The starting design was a helical minibinder of 70 residues, modelled against the damage-inducible protein DinB from Chloroflexota.

Target sequence: MERMINRDGLMALYSYNAYANGLLLDTVEKLTEEQFSRRCSPSHGSVRSLLLHMLECEAFFLAQCQGQRFELEVASLPALADIRRQWRQLAEEQQGWITSLTHAGLTRQVRLELRGQELVFAVWELLLQAVVHSVHHRGELSVVCTGLGYPLPTMDIILHFIKQRGQSWPFD

Starting binder sequence: RRRRVPLEDALAEYIDLFARRYRDGALGPEEKQEVLREAAAQYPGILDADPDDPEQRYAARYAVFTFFLF

Modelled complex:
Amino acid sequence: MERMINRDGLMALYSYNAYANGLLLDTVEKLTEEQFSRRCSPSHGSVRSLLLHMLECEAFFLAQCQGQRFELEVASLPALADIRRQWRQLAEEQQGWITSLTHAGLTRQVRLELRGQELVFAVWELLLQAVVHSVHHRGELSVVCTGLGYPLPTMDIILHFIKQRGQSWPFD
Amino acid sequence: RRRRVPLEDALAEYIDLFARRYRDGALGPEEKQEVLREAAAQYPGILDADPDDPEQRYAARYAVFTFFLF
């Protein structure tokens, strides 16, 4: 029996990803422009740089899954409002596309050239990579934002599940 | 008048743009050399590529971008 994550599992993760990114961006909106662009992470720089990294990695992996070019306007540094707008549109594209996938579509092999090596992944593996990668960086941003005086709210995935069901979260 | 620069110079400009975007410009000389080396491994003809050719320009930008992917 092969191990994989199916379409419904990916939809749950991508619904959560959009929810968690929304909560992150709501907190980031409280930062001054100086705080937003201040170098706070030794590995990635500012909150702006980390958000762009997350957003554009998510866009990259979707494009690879779809066999499309990854286009990027590198010279333009978007404002936070533009980042939120682009991410909302990307989340709609991610979820719409995943909804259309069959089992064969999820197991289809994608060839990627990374650091001069050609690697092969299933579509479901790349879709999983994108959201797990964003979980990783939201953890990093939690530390950064706390240091700036704006801790992130609770982002546990089960809170998302409870809210989708119309139930109260007893730890609020 | 011809405005073609050697692709090595164009790659240096791409690296600086990506460093500004993802690292706030904090990319040291040794890291820049590694990016150049990995870009050449990713795209073996990159040093002979025509920066005015959209297909070759895309391949060069892709090669630099993948360094910053993780």

The binder's first helix lay along target residues L72 to L77, with binder R21 and Y22 reaching target E56. In the following loop, binder D24 met target R39, S46 and S49. The second helix touched target E113, R115 and G116, while the third helix and tail covered a hydrophobic patch including target F60, F61 and F70. All structures and binding effects described here were computed, and none was measured.

## Variant 1

The first variant combined R20->M, R21->Y and D24->A. Binder R20 had contacted target A75 and L77, R21 had paired with E56 and hydrogen-bonded to the backbone of E73, V74 and S76, and D24 had bonded to S46 and S49.

This binder was predicted to fall far short of the starting design. Y21 rested against target L52, L72, L77 and P78 but made no salt bridge, M20 only grazed the surface, and A24 lost the S46 bonds. Nonpolar contact probably could not replace the polar network.

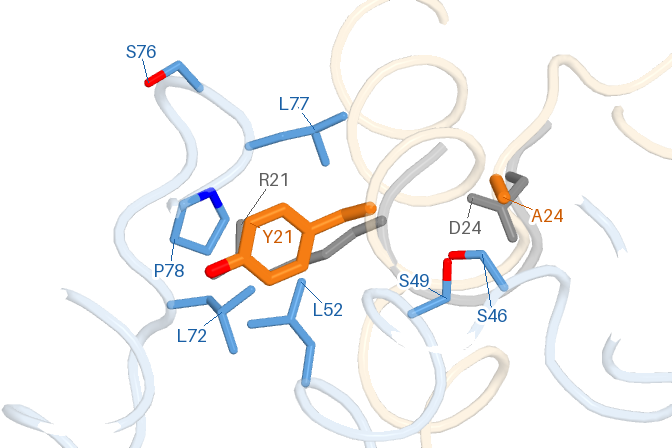
R21->Y and D24->A near target S46, S49, L52 and L77, with old side chains gray, new ones orange and target residues blue. The close-ups each come from a single predicted structure, whose polar contacts are dashed; some don't hold up in repeat predictions, and the text doesn't count them.

## Variant 2

Next came E38->Q and F65->Y. Binder E38 had formed a salt bridge with target R115, and F65 had sat against target F60, F70 and L72.

With these substitutions, engagement was expected to be preserved, and the starting design remained the current lead. Q38 hydrogen-bonded to R115, and Y65 kept the same hydrophobic neighbors. Each replacement apparently retained enough of the original chemistry.

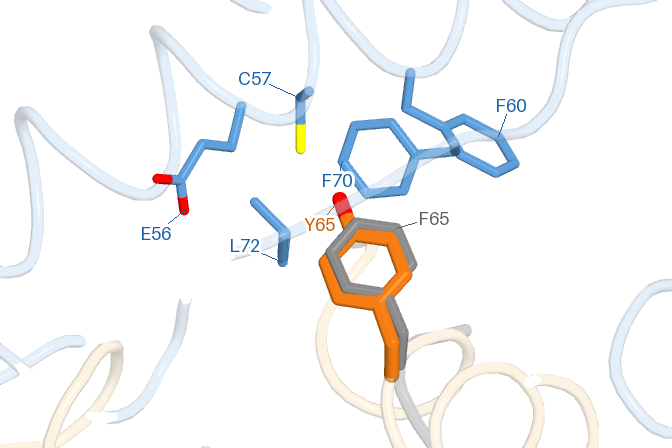
F65->Y beside target F60, F70 and L72.

## Variant 3

R21->I was paired with Y58->G. Besides its polar bonds, binder R21 had lain against target L52, L72, V74 and L77. Binder Y58 had touched target R69 and bonded to the backbone of target F70.

The predicted outcome was a large loss of affinity. The binder could not be placed reliably, so contacts offered no explanation. Isoleucine cannot form a salt bridge, and glycine removes the ring and tends to destabilize helices, so either could have been responsible.

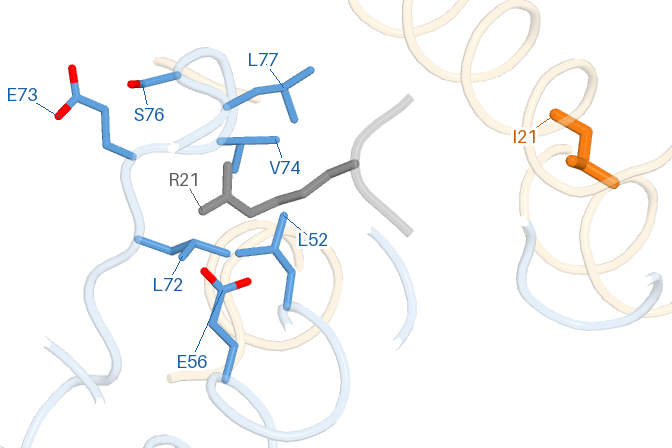
R21->I overlaid on the earlier design's pose, near target L52, E56 and V74.

## Variant 4

This variant carried D24->N and Y62->P. Binder D24 had nestled against target R39, G45 and S46, and Y62 had contacted target F60.

In the prediction, it greatly underperformed the current lead. N24 kept its backbone bond to R39 but lost the bonds to S46 and S49, and P62 made no lasting contact. Proline may also have distorted the third helix, so the loss could not be assigned to asparagine alone.

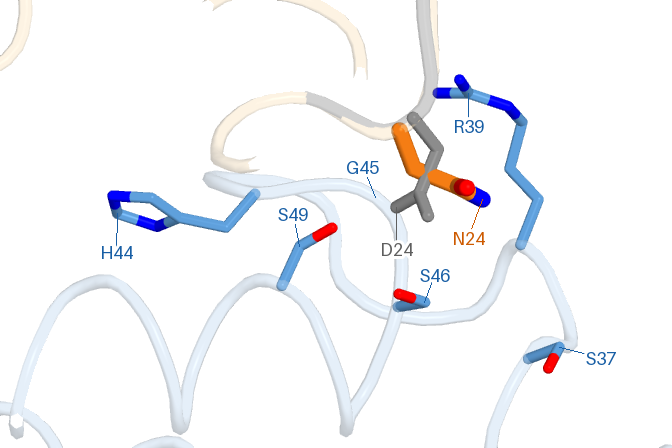
D24->N beside target R39, G45, S46 and S49.

## Variant 5

G25->E was combined with F65->R. Binder G25 had only brushed target R39, whereas F65 had occupied the patch formed by target F60, F70 and L72.

Engagement was likely to be impaired. E25 gained a salt bridge with R39, and R65 bonded to the backbone of target F70 but left F60 and L72. Since tyrosine had been tolerated here, losing the aromatic ring was a plausible cause, although replacing a flexible loop glycine may also have mattered.

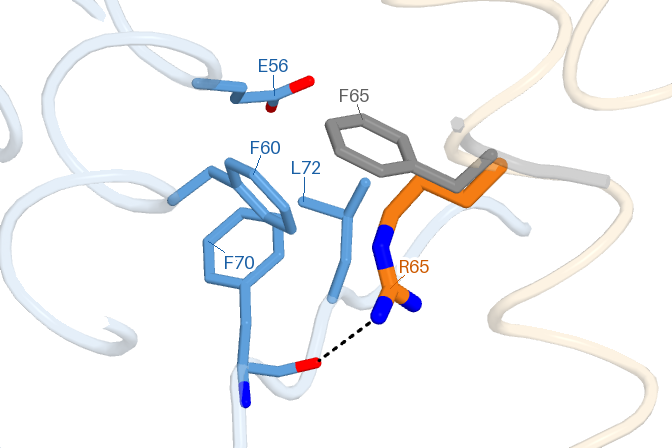
F65->R among target E56, F60, F70 and L72.

## Variant 6

F18->L and F68->H replaced two phenylalanines. Binder F18 had rested on target V74, and the backbone of F68 had hydrogen-bonded to target H53.

The calculation pointed to a large loss of affinity. L18 made only glancing contact with target L72, H68 had no steady partner, and binder L17 lost V74. The larger rings may have helped seat both helices, though their contributions were not separated.

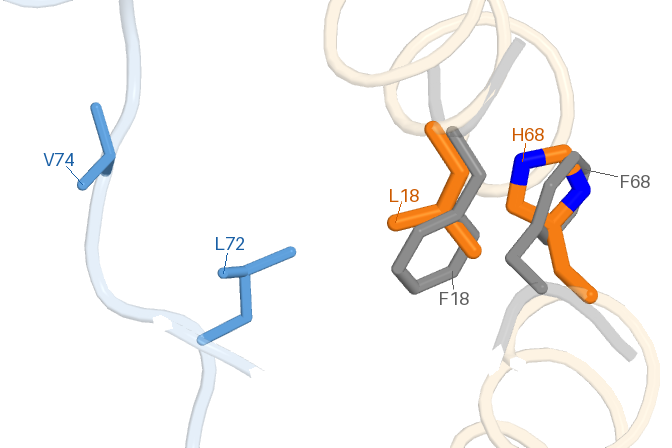
F18->L and F68->H, with target L72 and V74.

## Variant 7

The substitutions were A12->S and F70->D. Binder A12 had no steady target contact, and the terminal F70 had leaned on target F61.

The binder bearing them was predicted to outperform the current lead, and both were carried forward. S12 stayed out of contact, while the backbone of D70 hydrogen-bonded to target H44, H53 and H137. Binder L69 left target C57 and F61 and gained a backbone bond to H133, and binder T66 bonded to the backbone of R115. An acidic tail plausibly suited this histidine-rich site, although F70->D was not tested alone.

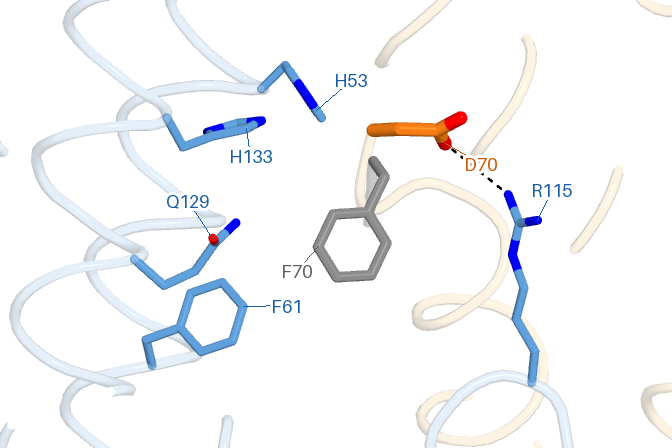
F70->D amid target H53, F61, R115 and H133.

## Variant 8

F18->Y, Y43->F and P51->L were introduced together. In the current lead, binder F18 touched target L72 and V74, while Y43 and P51 had no persistent contacts.

Engagement was expected to be enhanced, and this variant became the current lead with all three substitutions. Y18 kept V74 and hydrogen-bonded to the backbone of L72, presumably through its added hydroxyl. Binder R57 gained a salt bridge with target E73, and R61 also bonded to the L72 backbone. Firmer attachment to this loop may explain the gain, but F43 and L51, still out of contact, could have helped through the fold.

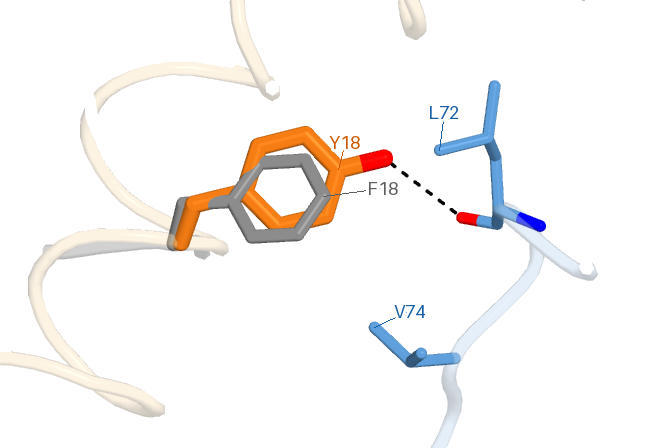
F18->Y beside target L72 and V74.

## Variant 9

R23->H was tried with E30->A. Binder R23 had only skimmed target S43, G45 and S49, and E30 had no regular partner.

The prediction was essentially no change in affinity, so neither was kept. H23 touched target H44 and bonded to R39 and the backbone of S43, while A30 made no steady contact. Losing the bond from binder Y18 to L72 and the bridge from R57 to E73 may have offset these gains.

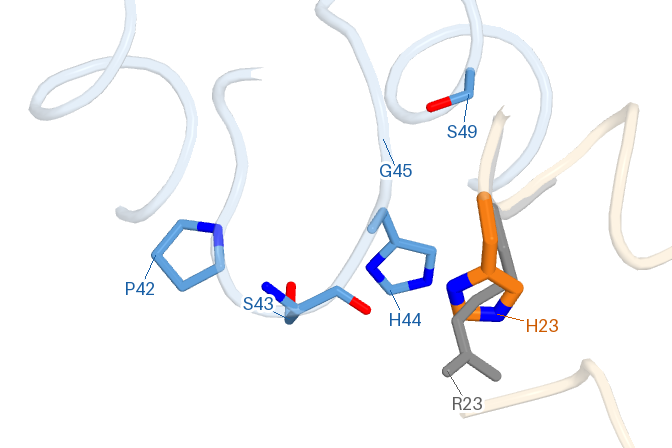
R23->H near target S43, H44 and G45.

## Variant 10

Here R23->H accompanied E31->R. Binder R23 had lain at the interface's edge, and E31 had no steady contact.

This binder was predicted to perform like the current lead. H23 again met target S43 and H44. R31 brought a positive charge near target R115, and the salt bridge that binder D70 made with R115 in the current lead disappeared. Any resulting penalty was apparently small or compensated.

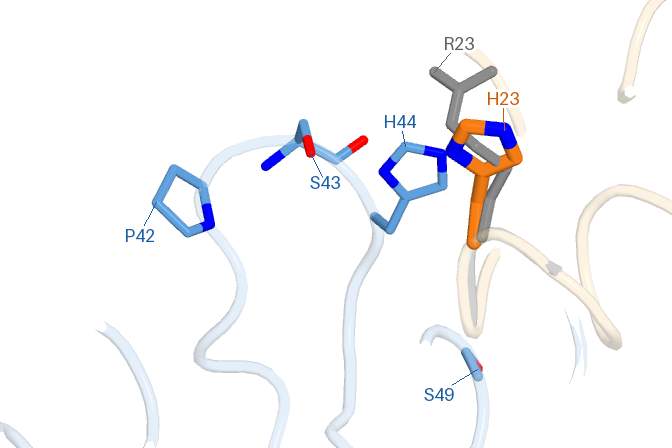
R23->H beside target P42, S43 and H44.

## Variant 11

E8->R was combined with R23->H. Binder E8 had made no lasting contact, and R23 only a marginal one near target S43.

Engagement was likely to be preserved. R8 found no partner, and H23 repeated its contacts with S43 and H44. The charge reversal probably lay too far from the interface to matter.

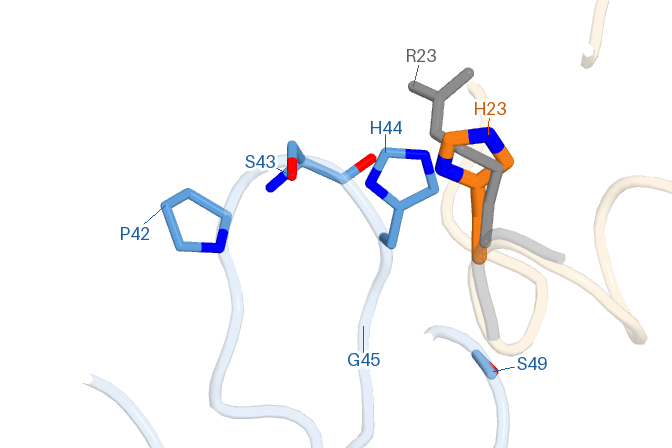
R23->H with target S43, H44 and S49.

## Variant 12

This variant joined L17->R to R23->H. Binder L17 had rested against target V74, while R23 had grazed the loop around S43.

A large loss of affinity was predicted. R17 still touched V74 and H23 still bonded to S43, but binder R57 and R61 lost contacts with target E73 and L72. Because H23 had been tolerated repeatedly, R17 was the likelier cause, perhaps because a charged side chain suited the hydrophobic V74 poorly.

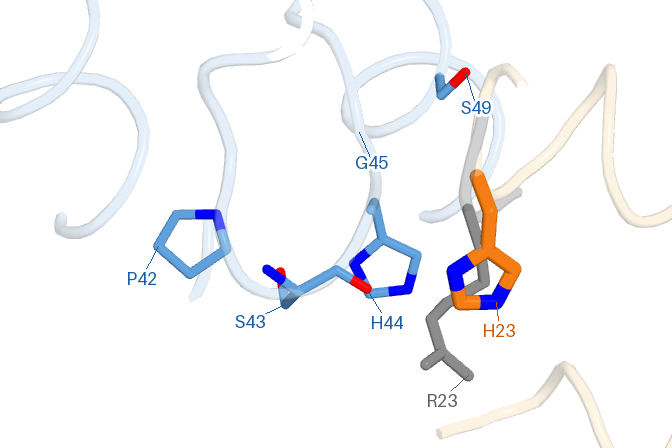
R23->H alongside target P42, S43 and G45.

## Variant 13

R21->D was paired with L69->M. Binder R21 had bridged to target E56 and contacted S49, L52, V74 and S76. Binder L69 had touched target F60 and bonded through its backbone to H133.

The variant was predicted to perform far below the current lead, and no dependable binding arrangement emerged. Aspartate is short and shares the charge of E56, making it a likelier culprit than the conservative methionine, though no contacts could confirm this.

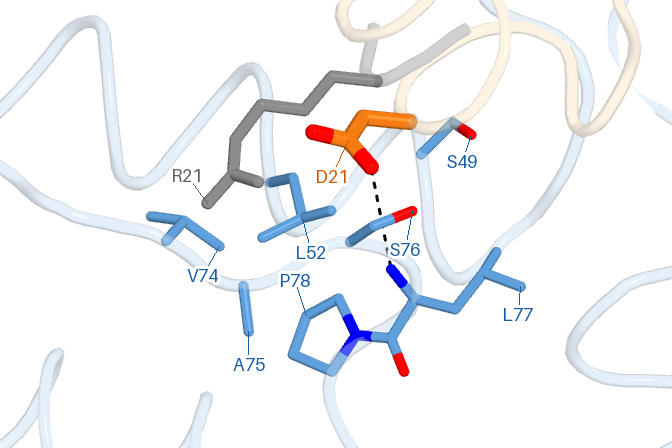
R21->D near target S49, L52, V74 and S76.

## Variant 14

The substitutions were R20->Q, R23->H and I46->V. In the current lead, binder R20 and R23 only brushed the region around target S49, and I46 had no steady contact.

Engagement was expected to stay about the same. Q20 remained marginal, V46 stayed out of contact, and H23 reached target R39, S43 and H44. These positions seemed to contribute little in this design.

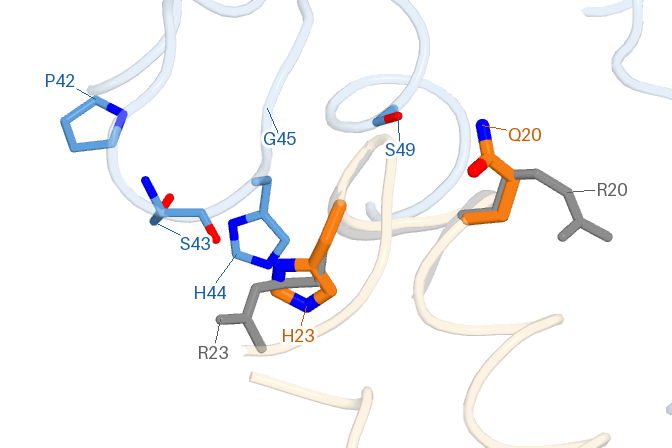
R23->H and R20->Q near target S43, H44 and S49.

## Variant 15

D9->E was added to L17->R and R23->H. Binder D9 had no stable partner, L17 had touched target V74, and R23 had skimmed S43.

The computed outcome was a large loss of affinity. E9 made no steady contact, R17 stayed on V74, and H23 kept only a backbone bond to target R39. Binder R61 again lost its bond to L72, and D70 lost its bridge to R115. This strengthened the inference that arginine was unsuitable at position 17.

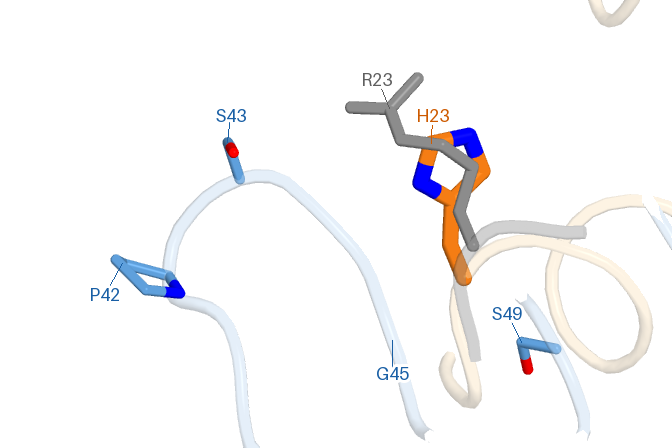
R23->H among target P42, S43, G45 and S49.

## Variant 16

Y18->V was combined with E38->Y. Binder Y18 had touched target V74 and bonded to the backbone of L72, while E38 had no steady contact in the current lead.

This binder was predicted to underperform the current lead. Y38 gained contact with target R115, but V18 only touched L72, losing both the hydrogen bond and V74. As with the earlier leucine, a smaller aliphatic side chain probably replaced the ring poorly, although neither was tested alone.

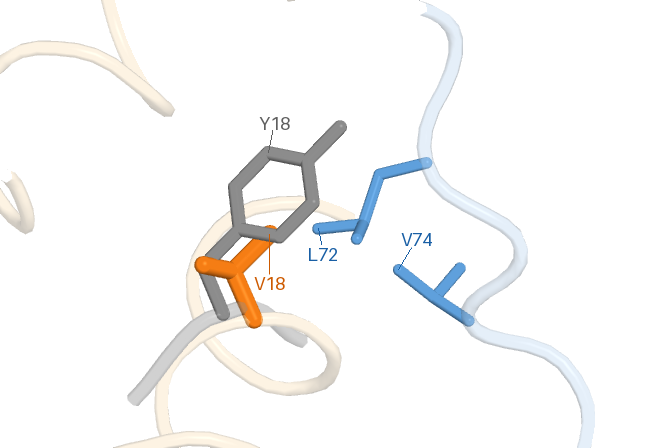
Y18->V beside target L72 and V74.

## The resulting design

The best design overall was variant 8, carrying A12->S, F18->Y, Y43->F, P51->L and F70->D. It was predicted to bind better than the starting design, with a confidently modelled interface.

Final binder sequence: RRRRVPLEDALSEYIDLYARRYRDGALGPEEKQEVLREAAAQFPGILDADLDDPEQRYAARYAVFTFFLD

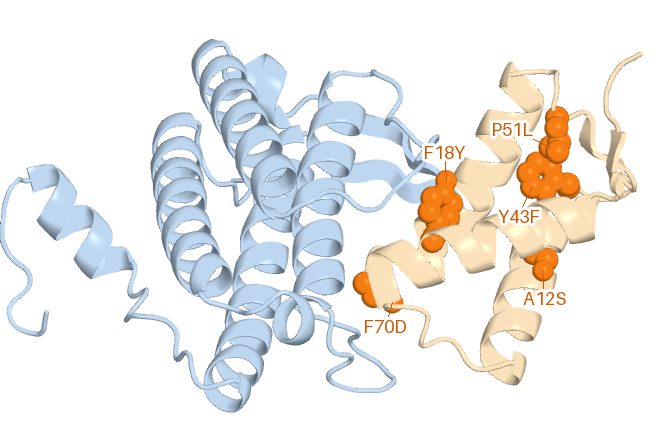
The final complex, with the target pale blue, the binder pale orange and side chains that differ from the start as orange spheres.

The predictions favored a binder that held the target's L72 to S76 loop with leucine at position 17, an aromatic residue, preferably tyrosine, at 18, and arginines at 57 and 61 facing target E73. They favored R21 and Y22 against target L52 and E56, and D24 beside target R39, S46 and S49. Further along, they favored a ring at 65 over target F60, F70 and L72, retention of Y58, Y62 and F68, and an acidic residue at 70 near the target's histidines and R115.

The predictions disfavored replacing R21 or D24, putting arginine at 17 or 65, shrinking the ring at 18, and placing glycine or proline in the third helix. Extra contacts at position 23 brought no predicted gain. Because substitutions always came in groups, these preferences remained inferences.